Mutating a minibinder against a Sphingopyxis DUF3892 protein

The target was a DUF3892 domain-containing protein from Sphingopyxis.

Target sequence: MADHEIIAVREAASNGRTHHIAAVKVGESLFLADQIVDWITAGTHRFWVWFQNEKVDVVAREQGSSRRYYLTIAGGSFPPVALLSLPRF

Starting binder sequence: NLDEDAEFISRGVKYMIEQVRKLAKMNLKELKKFLKIVKKMKKQFEKLAKKLRKAAGKSKFAAELLDNAEGFIEDLEFYIRLLKRKIKKAQ

This is the structural model for those sequences.
Amino acid sequence: MADHEIIAVREAASNGRTHHIAAVKVGESLFLADQIVDWITAGTHRFWVWFQNEKVDVVAREQGSSRRYYLTIAGGSFPPVALLSLPRF
Amino acid sequence: NLDEDAEFISRGVKYMIEQVRKLAKMNLKELKKFLKIVKKMKKQFEKLAKKLRKAAGKSKFAAELLDNAEGFIEDLEFYIRLLKRKIKKAQ
Repeated sequence: MADHEIIAVREAASNGRTHHIAAVKVGESLFLADQIVDWITAGTHRFWVWFQNEKVDVVAREQGSSRRYYLTIAGGSFPPVALLSLPRF
Repeated sequence: NLDEDAEFISRGVKYMIEQVRKLAKMNLKELKKFLKIVKKMKKQFEKLAKKLRKAAGKSKFAAELLDNAEGFIEDLEFYIRLLKRKIKKAQ
């Protein structure tokens, strides 16, 4: 299983009422959040972030109102504050 | 109105992002102050979620805001547990 650190995030542009992750940076590569969700849910890739001096898994969770998947850390929810606290690009 | 509720959620999220970025550098006094604020914020969002549940059947926007508020409450619970653990270790 491929194992990758996410080092930066881009917040989704919206009507000002959502706080989704739109894209992430892995090394020098940029990926749309939907691609990361697909890789996680396929079970082929593992993503993690450095959070409070620990490696913490990034997970995909389904948002009940929209039935869309969103990225957050293990133990976190939506809005994904921990991911939104990473450097921005 | 619902636009004001959306702004309230956004302000809470932005506050938490700012604090989480500083969390590693907080001393015991700052950790205790932050914990007190997070507990107060959780109660405020519980009241908001109760209000939004009444509107959610009538409005997709209200249902979206409810989902955001309930998720944020769950996230605040996570941070309350994290902060209690950090405070215990710092004593």

However plausible, the structures and binding effects described here were predicted, not measured.

The first step combined L23Q, A63L and E64L, and it greatly underperformed the starting design in silico. Binder L23, on helix 1, had rested against target Q52, and glutamine kept that contact while adding a hydrogen bond. However, binder K86 lost its own bond to Q52, and binder V20 came away from target V81. The new leucines on helix 3 only grazed target S65, like their predecessors, so they probably added hydrophobic surface without burying it. The starting sequence remained the working design.

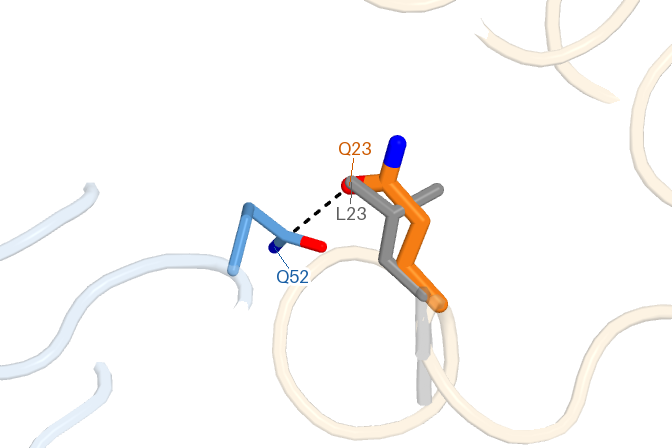
L23Q beside target Q52, with the old side chain in gray, the new one in orange and the target in blue. Only one of the repeated predictions is pictured each time, with dashes for its possible hydrogen bonds; the text goes by what most predictions agree on, which may be fewer bonds.

Together, D3K, L23Y and K86N were predicted to destabilize the complex severely. Reversing the charge at binder position 3 removed a salt bridge to target R17, and shortening K86 to asparagine removed the hydrogen bond to target Q52. Tyrosine at 23 still lay against Q52. The lost polar links offered a likely explanation, although their separate costs were unknown.

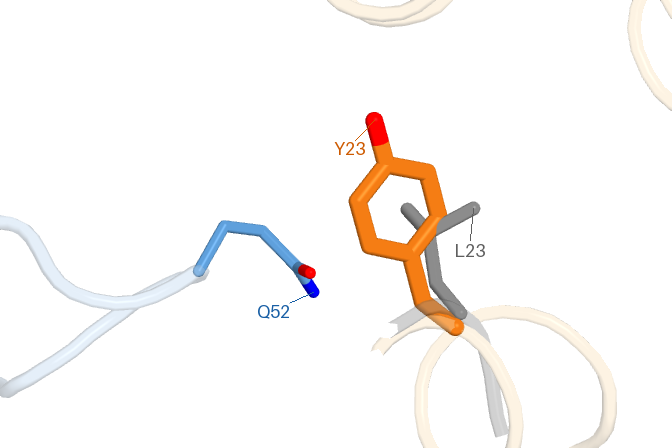
L23Y beside target Q52.

The helix 1 mutations A6W, M16F and I17H underperformed by a wide margin in silico. The original side chains had touched target R17, V81 and L84, respectively. The mutant could not be placed reliably on the target, so there were no new contacts to interpret. The bulky rings may have crowded this face of the helix.

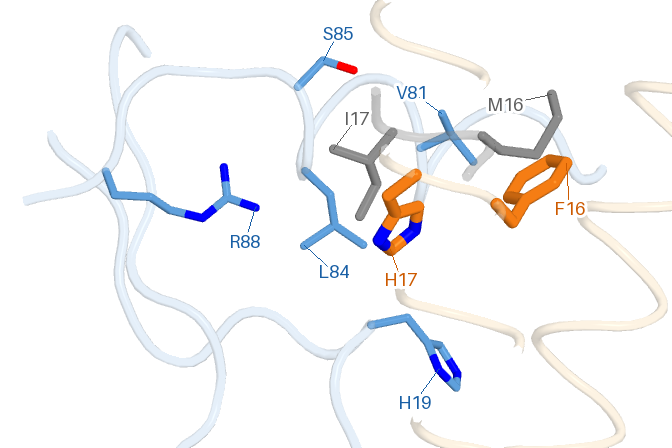
I17H and M16F with target H19, V81, L84, S85 and R88.

E4D made no appreciable difference to the predicted stability of the complex. It shortened a helix 1 side chain while preserving its charge, and neither version held a lasting contact with the target. It was not retained.

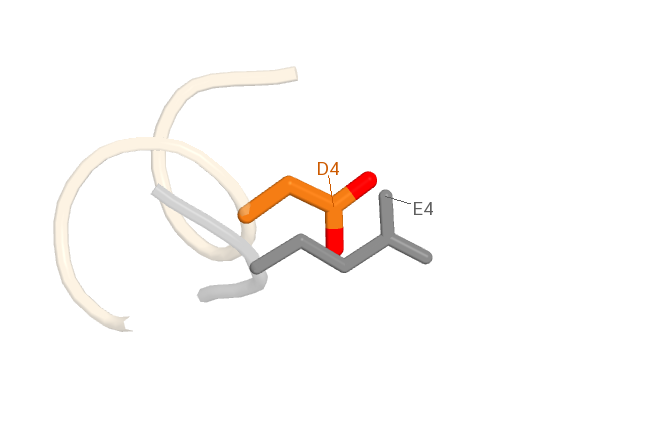
E4D, with no target residue near enough to be drawn.

D75T, on helix 3, outperformed the working design in silico. The aspartate had formed a hydrogen bond to the backbone of target S77, whereas threonine settled against target V81. Elsewhere, binder I17 gained a backbone hydrogen bond to target S85, and binder F78 lost contact with target G75. A neutral side chain with a methyl group plausibly suited this partly hydrophobic patch better than a carboxylate, which is costly to strip of water. D75T was carried forward.

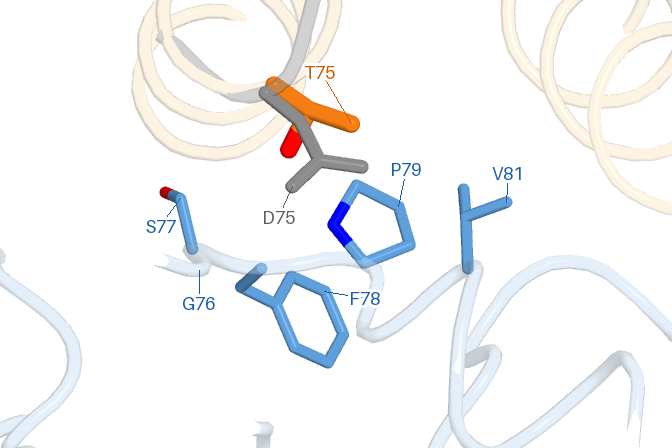
D75T among target G76, S77, F78, P79 and V81.

Combining I17T, E74D and F78L was predicted to destabilize the complex strongly. Threonine at 17 preserved the contacts with target L84 and S85. The shorter acid at 74, however, lost its salt bridge to target R61 and its hydrogen bond to target S77, while leucine at 78 gave up the ring's packing against target F51 and I73. Binder K86 also lost its bond to target Q52. Reduced reach along helix 3 seemed the likeliest cause.

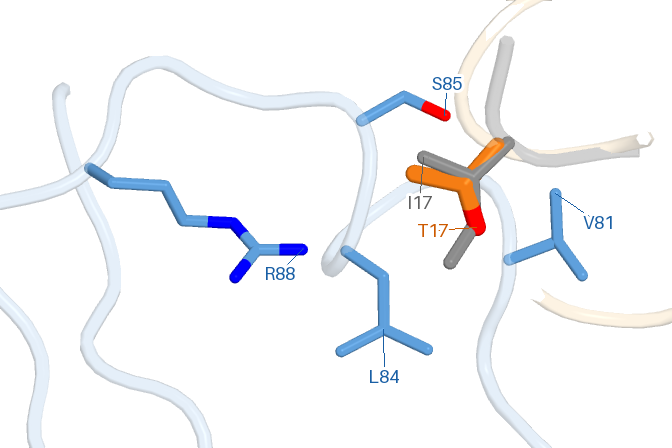
I17T with target V81, L84, S85 and R88.

A variant with V13M, E64M and N68H performed about as well as the working design in silico. Methionine at 13 reached target F78 as well as H19 and P79, and methionine at 64 leaned on target S65. Histidine at 68 stayed against target F78 but lacked the asparagine's hydrogen bond to target Q63, and helix 1 lost hydrogen bonds to target S85. Added packing may have offset the polar losses, and the set was not adopted.

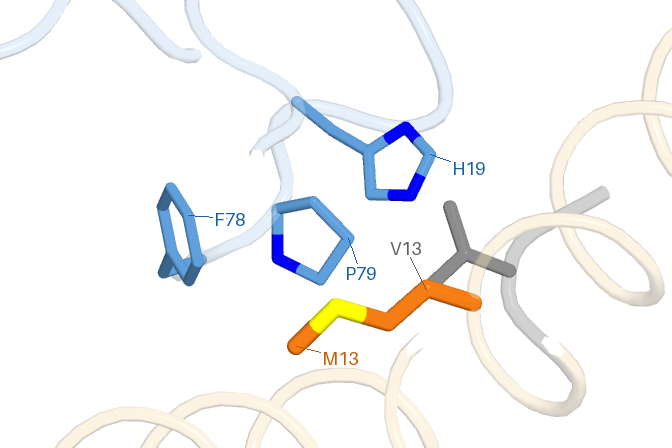
V13M with target H19, F78 and P79.

V13L, R21Q and F61D left the predicted stability essentially unchanged. Leucine at 13 extended its packing to target V81 and L84, and aspartate at 61 formed a salt bridge with target R17. Glutamine at 21 removed a positive charge near target R88 but gave up a hydrogen bond to the backbone of target L84. Backbone bonds from binder I17 and G71 also disappeared. Gains and losses apparently balanced, and the working design stood.

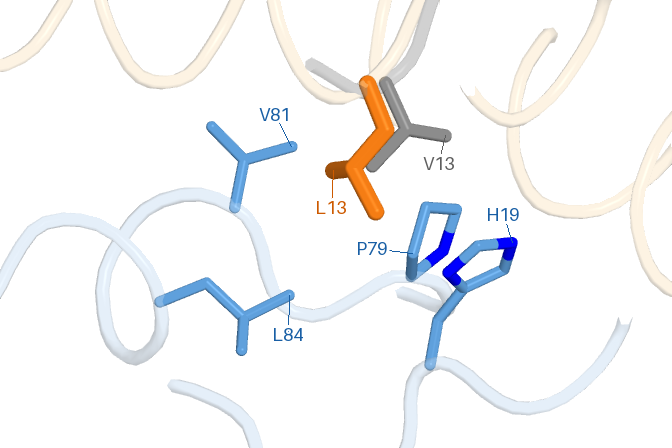
V13L with target H19, P79, V81 and L84.

G71D underperformed in silico. The glycine, on helix 3, had made a backbone hydrogen bond to target S77, whereas aspartate bonded to target Q63 and pressed against target F78. Nearby, binder N68 lost its packing on that ring, and binder T75 exchanged its contact with target V81 for a bond to the backbone of target F78. In this sequence, accommodating the new side chain may have cost more than it returned.

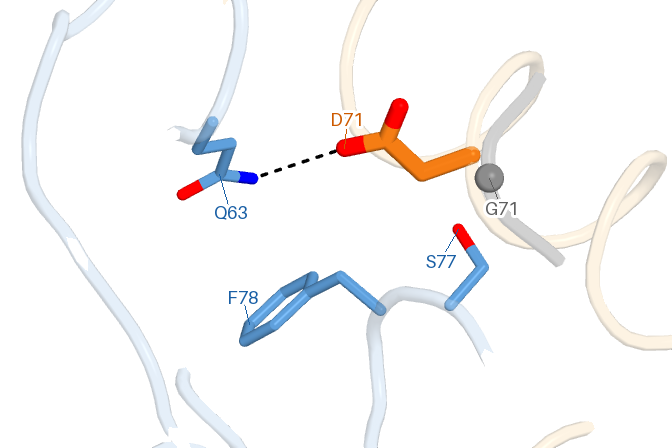
G71D with target Q63, S77 and F78.

The combination of A6K, D67F and F78T was predicted to destabilize the complex. Phenylalanine at 67 found packing against target Q63, Y70 and F78, but threonine at binder position 78 lost target F51 and I73. Position 6 shifted from target R17 to T18, and the salt bridge from binder D3 to R17 broke, as did the bond from binder N68 to Q63. The new aromatic contact apparently could not make up for these losses.

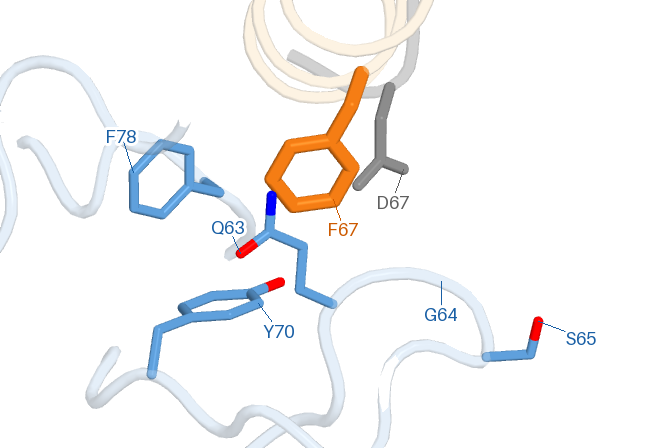
D67F with target Q63, G64, S65, Y70 and F78.

With F61Y, F78I and Y79R, the binder underperformed badly in silico. No dependable bound arrangement emerged. Beforehand, binder F61 had only brushed target R17, while binder F78 and Y79 had both covered target F51 and reached target I73 and V81, respectively. Removing both rings and bringing a charge to that hydrophobic patch was a plausible cause.

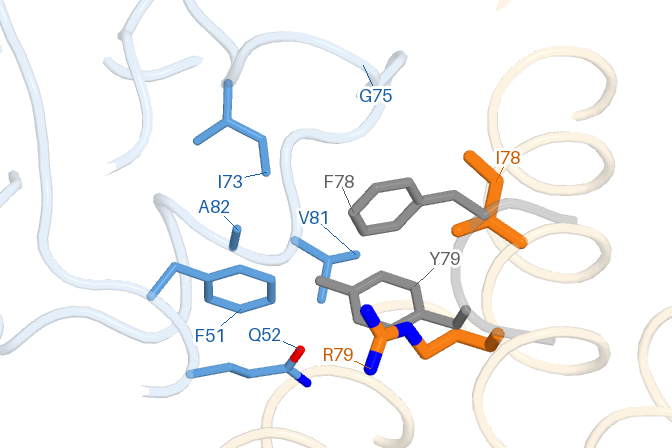
Y79R and F78I with target F51, Q52, I73, G75, V81 and A82.

A24L was roughly neutral in silico. Alanine on helix 1 had scarcely reached target Q52, whereas leucine lay against both Q52 and N53. Binder K86 also gained packing on Q52, but binder I17 lost its backbone bond to target S85. Covering this polar loop seemed to bring little by itself, and the working design was unchanged.

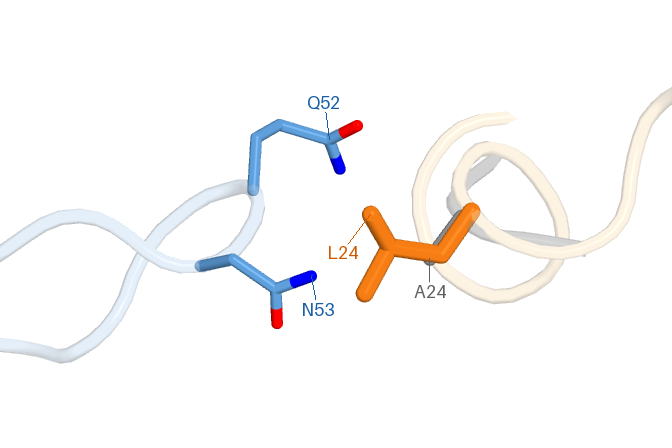
A24L beside target Q52 and N53.

I17V was predicted neither to stabilize nor to destabilize the complex appreciably. Valine kept the contact with target L84 and the backbone bond to target S85, and added packing on target V81 and S85. Either branched hydrophobic side chain appeared to fit, and isoleucine stayed.

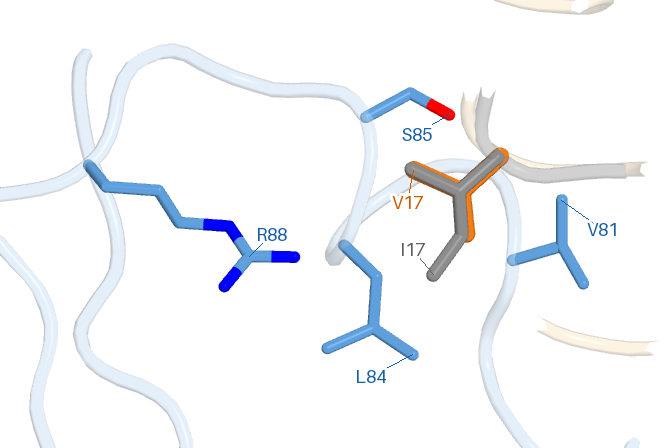
I17V with target V81, L84, S85 and R88.

D67E underperformed the working design in silico. Aspartate had bonded to the backbone of target G64. Glutamate kept that bond, added bonds to target S65 and lay along target Q63, G64 and S65. The contacts did not explain the result, which showed that a better-connected side chain need not improve a prediction.

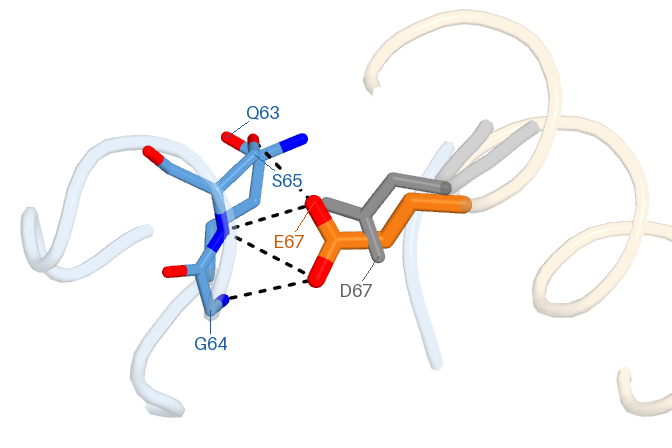
D67E with target Q63, G64 and S65.

Introduced together, A24L, G71D and I73A were predicted to stabilize the complex. Leucine at 24 again covered target Q52 and N53, and aspartate at 71 again engaged target Q63 and F78, while binder position 73 had no lasting target contact before or after. Binder R21 gained a bond to the backbone of target L86, binder D67 settled against Q63, and binder I17 traded its bond to target S85 for packing.

Alone, A24L had been neutral and G71D unfavorable, so their effects evidently depended on context. I73A may have helped helix 3 accommodate the aspartate, but it was never tested separately. All three mutations joined the working design.

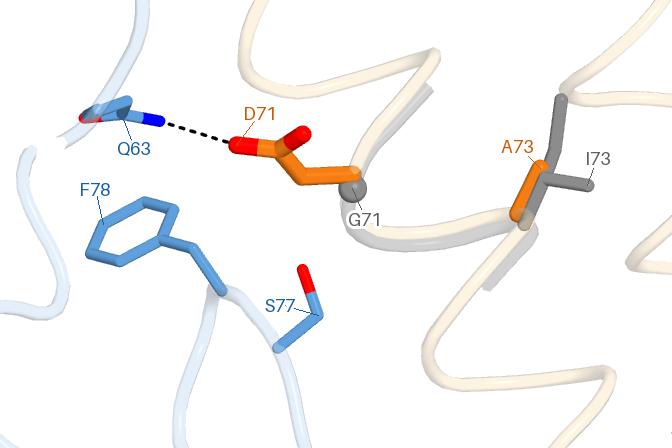
G71D and I73A with target Q63, S77 and F78.

A6L, S10M and L24F underperformed this working design heavily in silico. Leucine at 6 still touched target R17 and methionine at 10 reached target G16, but the salt bridge from binder D3 to R17 was lost. Phenylalanine at 24 only skimmed target Q52, and binder I17 and R21 lost contacts with target S85 and L86, respectively. The added bulk may have kept helix 1 from seating closely.

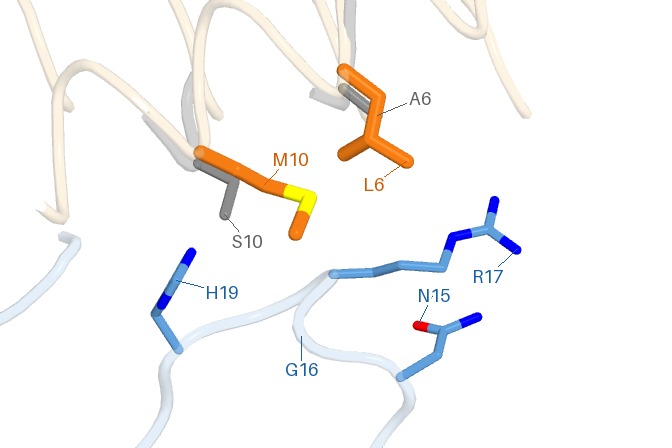
S10M and A6L with target N15, G16, R17 and H19.

F61Y performed on a par with the working design in silico. Tyrosine formed a hydrogen bond to target R17, which phenylalanine had only grazed, while binder R21 lost its bond to the backbone of target L86. The exchange seemed to bring no net benefit, and phenylalanine was kept.

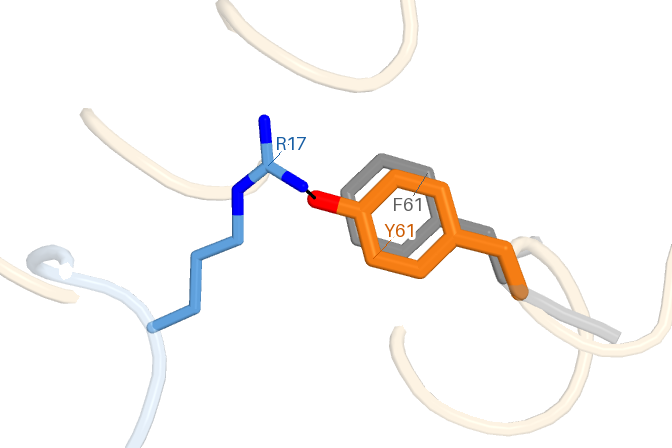
F61Y beside target R17.

Predicted stability changed little with I17V, K33R and F61Y. Valine added target V81 to the contacts with target L84 and S85. Position 33, on helix 2, remained out of steady contact, and this time tyrosine at 61 merely brushed target R17, suggesting that its hydrogen bond was marginal. None of these was adopted.

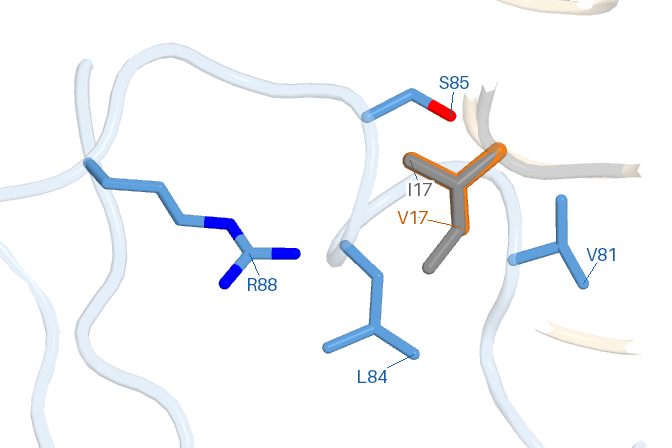
I17V near target V81, L84, S85 and R88.

A step combining I17V, R53K and A55L roughly matched the working design in silico. Valine again sat against target V81, L84 and S85, and neither helix 2 position engaged the target before or after. A conservative swap at the interface and changes away from it apparently mattered little, and the set was not kept.

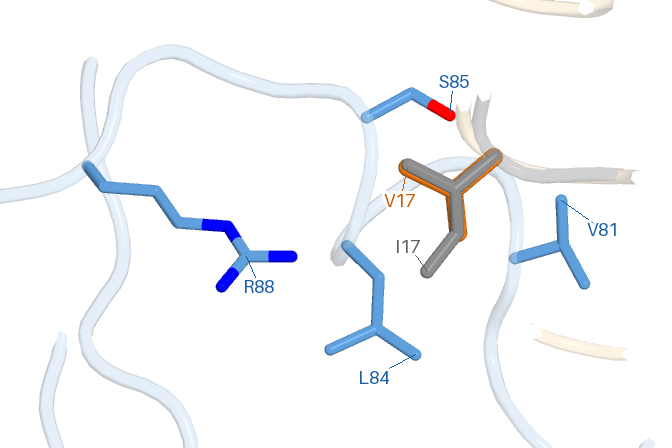
I17V alongside target V81, L84, S85 and R88.

The best design overall carried A24L, G71D, I73A and D75T. It far outperformed the starting design in silico, and its interface was modelled with confidence.

Final binder sequence: NLDEDAEFISRGVKYMIEQVRKLLKMNLKELKKFLKIVKKMKKQFEKLAKKLRKAAGKSKFAAELLDNAEDFAETLEFYIRLLKRKIKKAQ

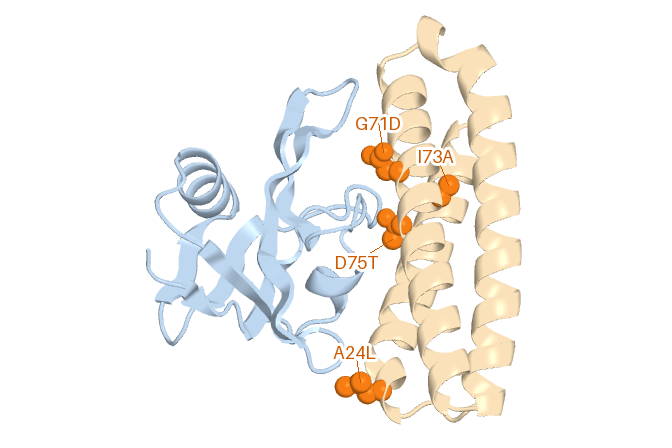
The whole final complex, with the target in pale blue, the binder in pale orange and the side chains that differ from the start as orange spheres.

The predictions favored a binder that met this target with helices 1 and 3, using hydrophobic contacts flanked by polar ones. On helix 3, aromatic F78 and Y79, together with L82, covered the patch around target F51, while binder F72 lay on target P79 and bonded backbone to backbone with target F78. On helix 1, moderately sized hydrophobic residues at 13, 16, 17 and 20 met target H19, P79, V81, L84 and S85, with some latitude at 13 and 17. The clearest single preference was threonine over aspartate at binder position 75, although in the final model it bonded to the backbone of target F78 instead of touching V81.

Around this core, the favored design paired binder D3 with target R17 and binder E74 with target R61. Binder R21 bonded to the target backbone from L84 to L86, and short polar side chains at binder 67, 68 and 71 engaged target Q63 and S65, with D71 favored only alongside L24 and A73. Binder L23, L24 and K86 gathered around target Q52.

The predictions argued against lengthening binder D67 to glutamate. They also disfavored every variant that replaced binder F78, enlarged binder A6 or broke the salt bridge from D3 or E74, although each of those warnings came from mutations tested in combination.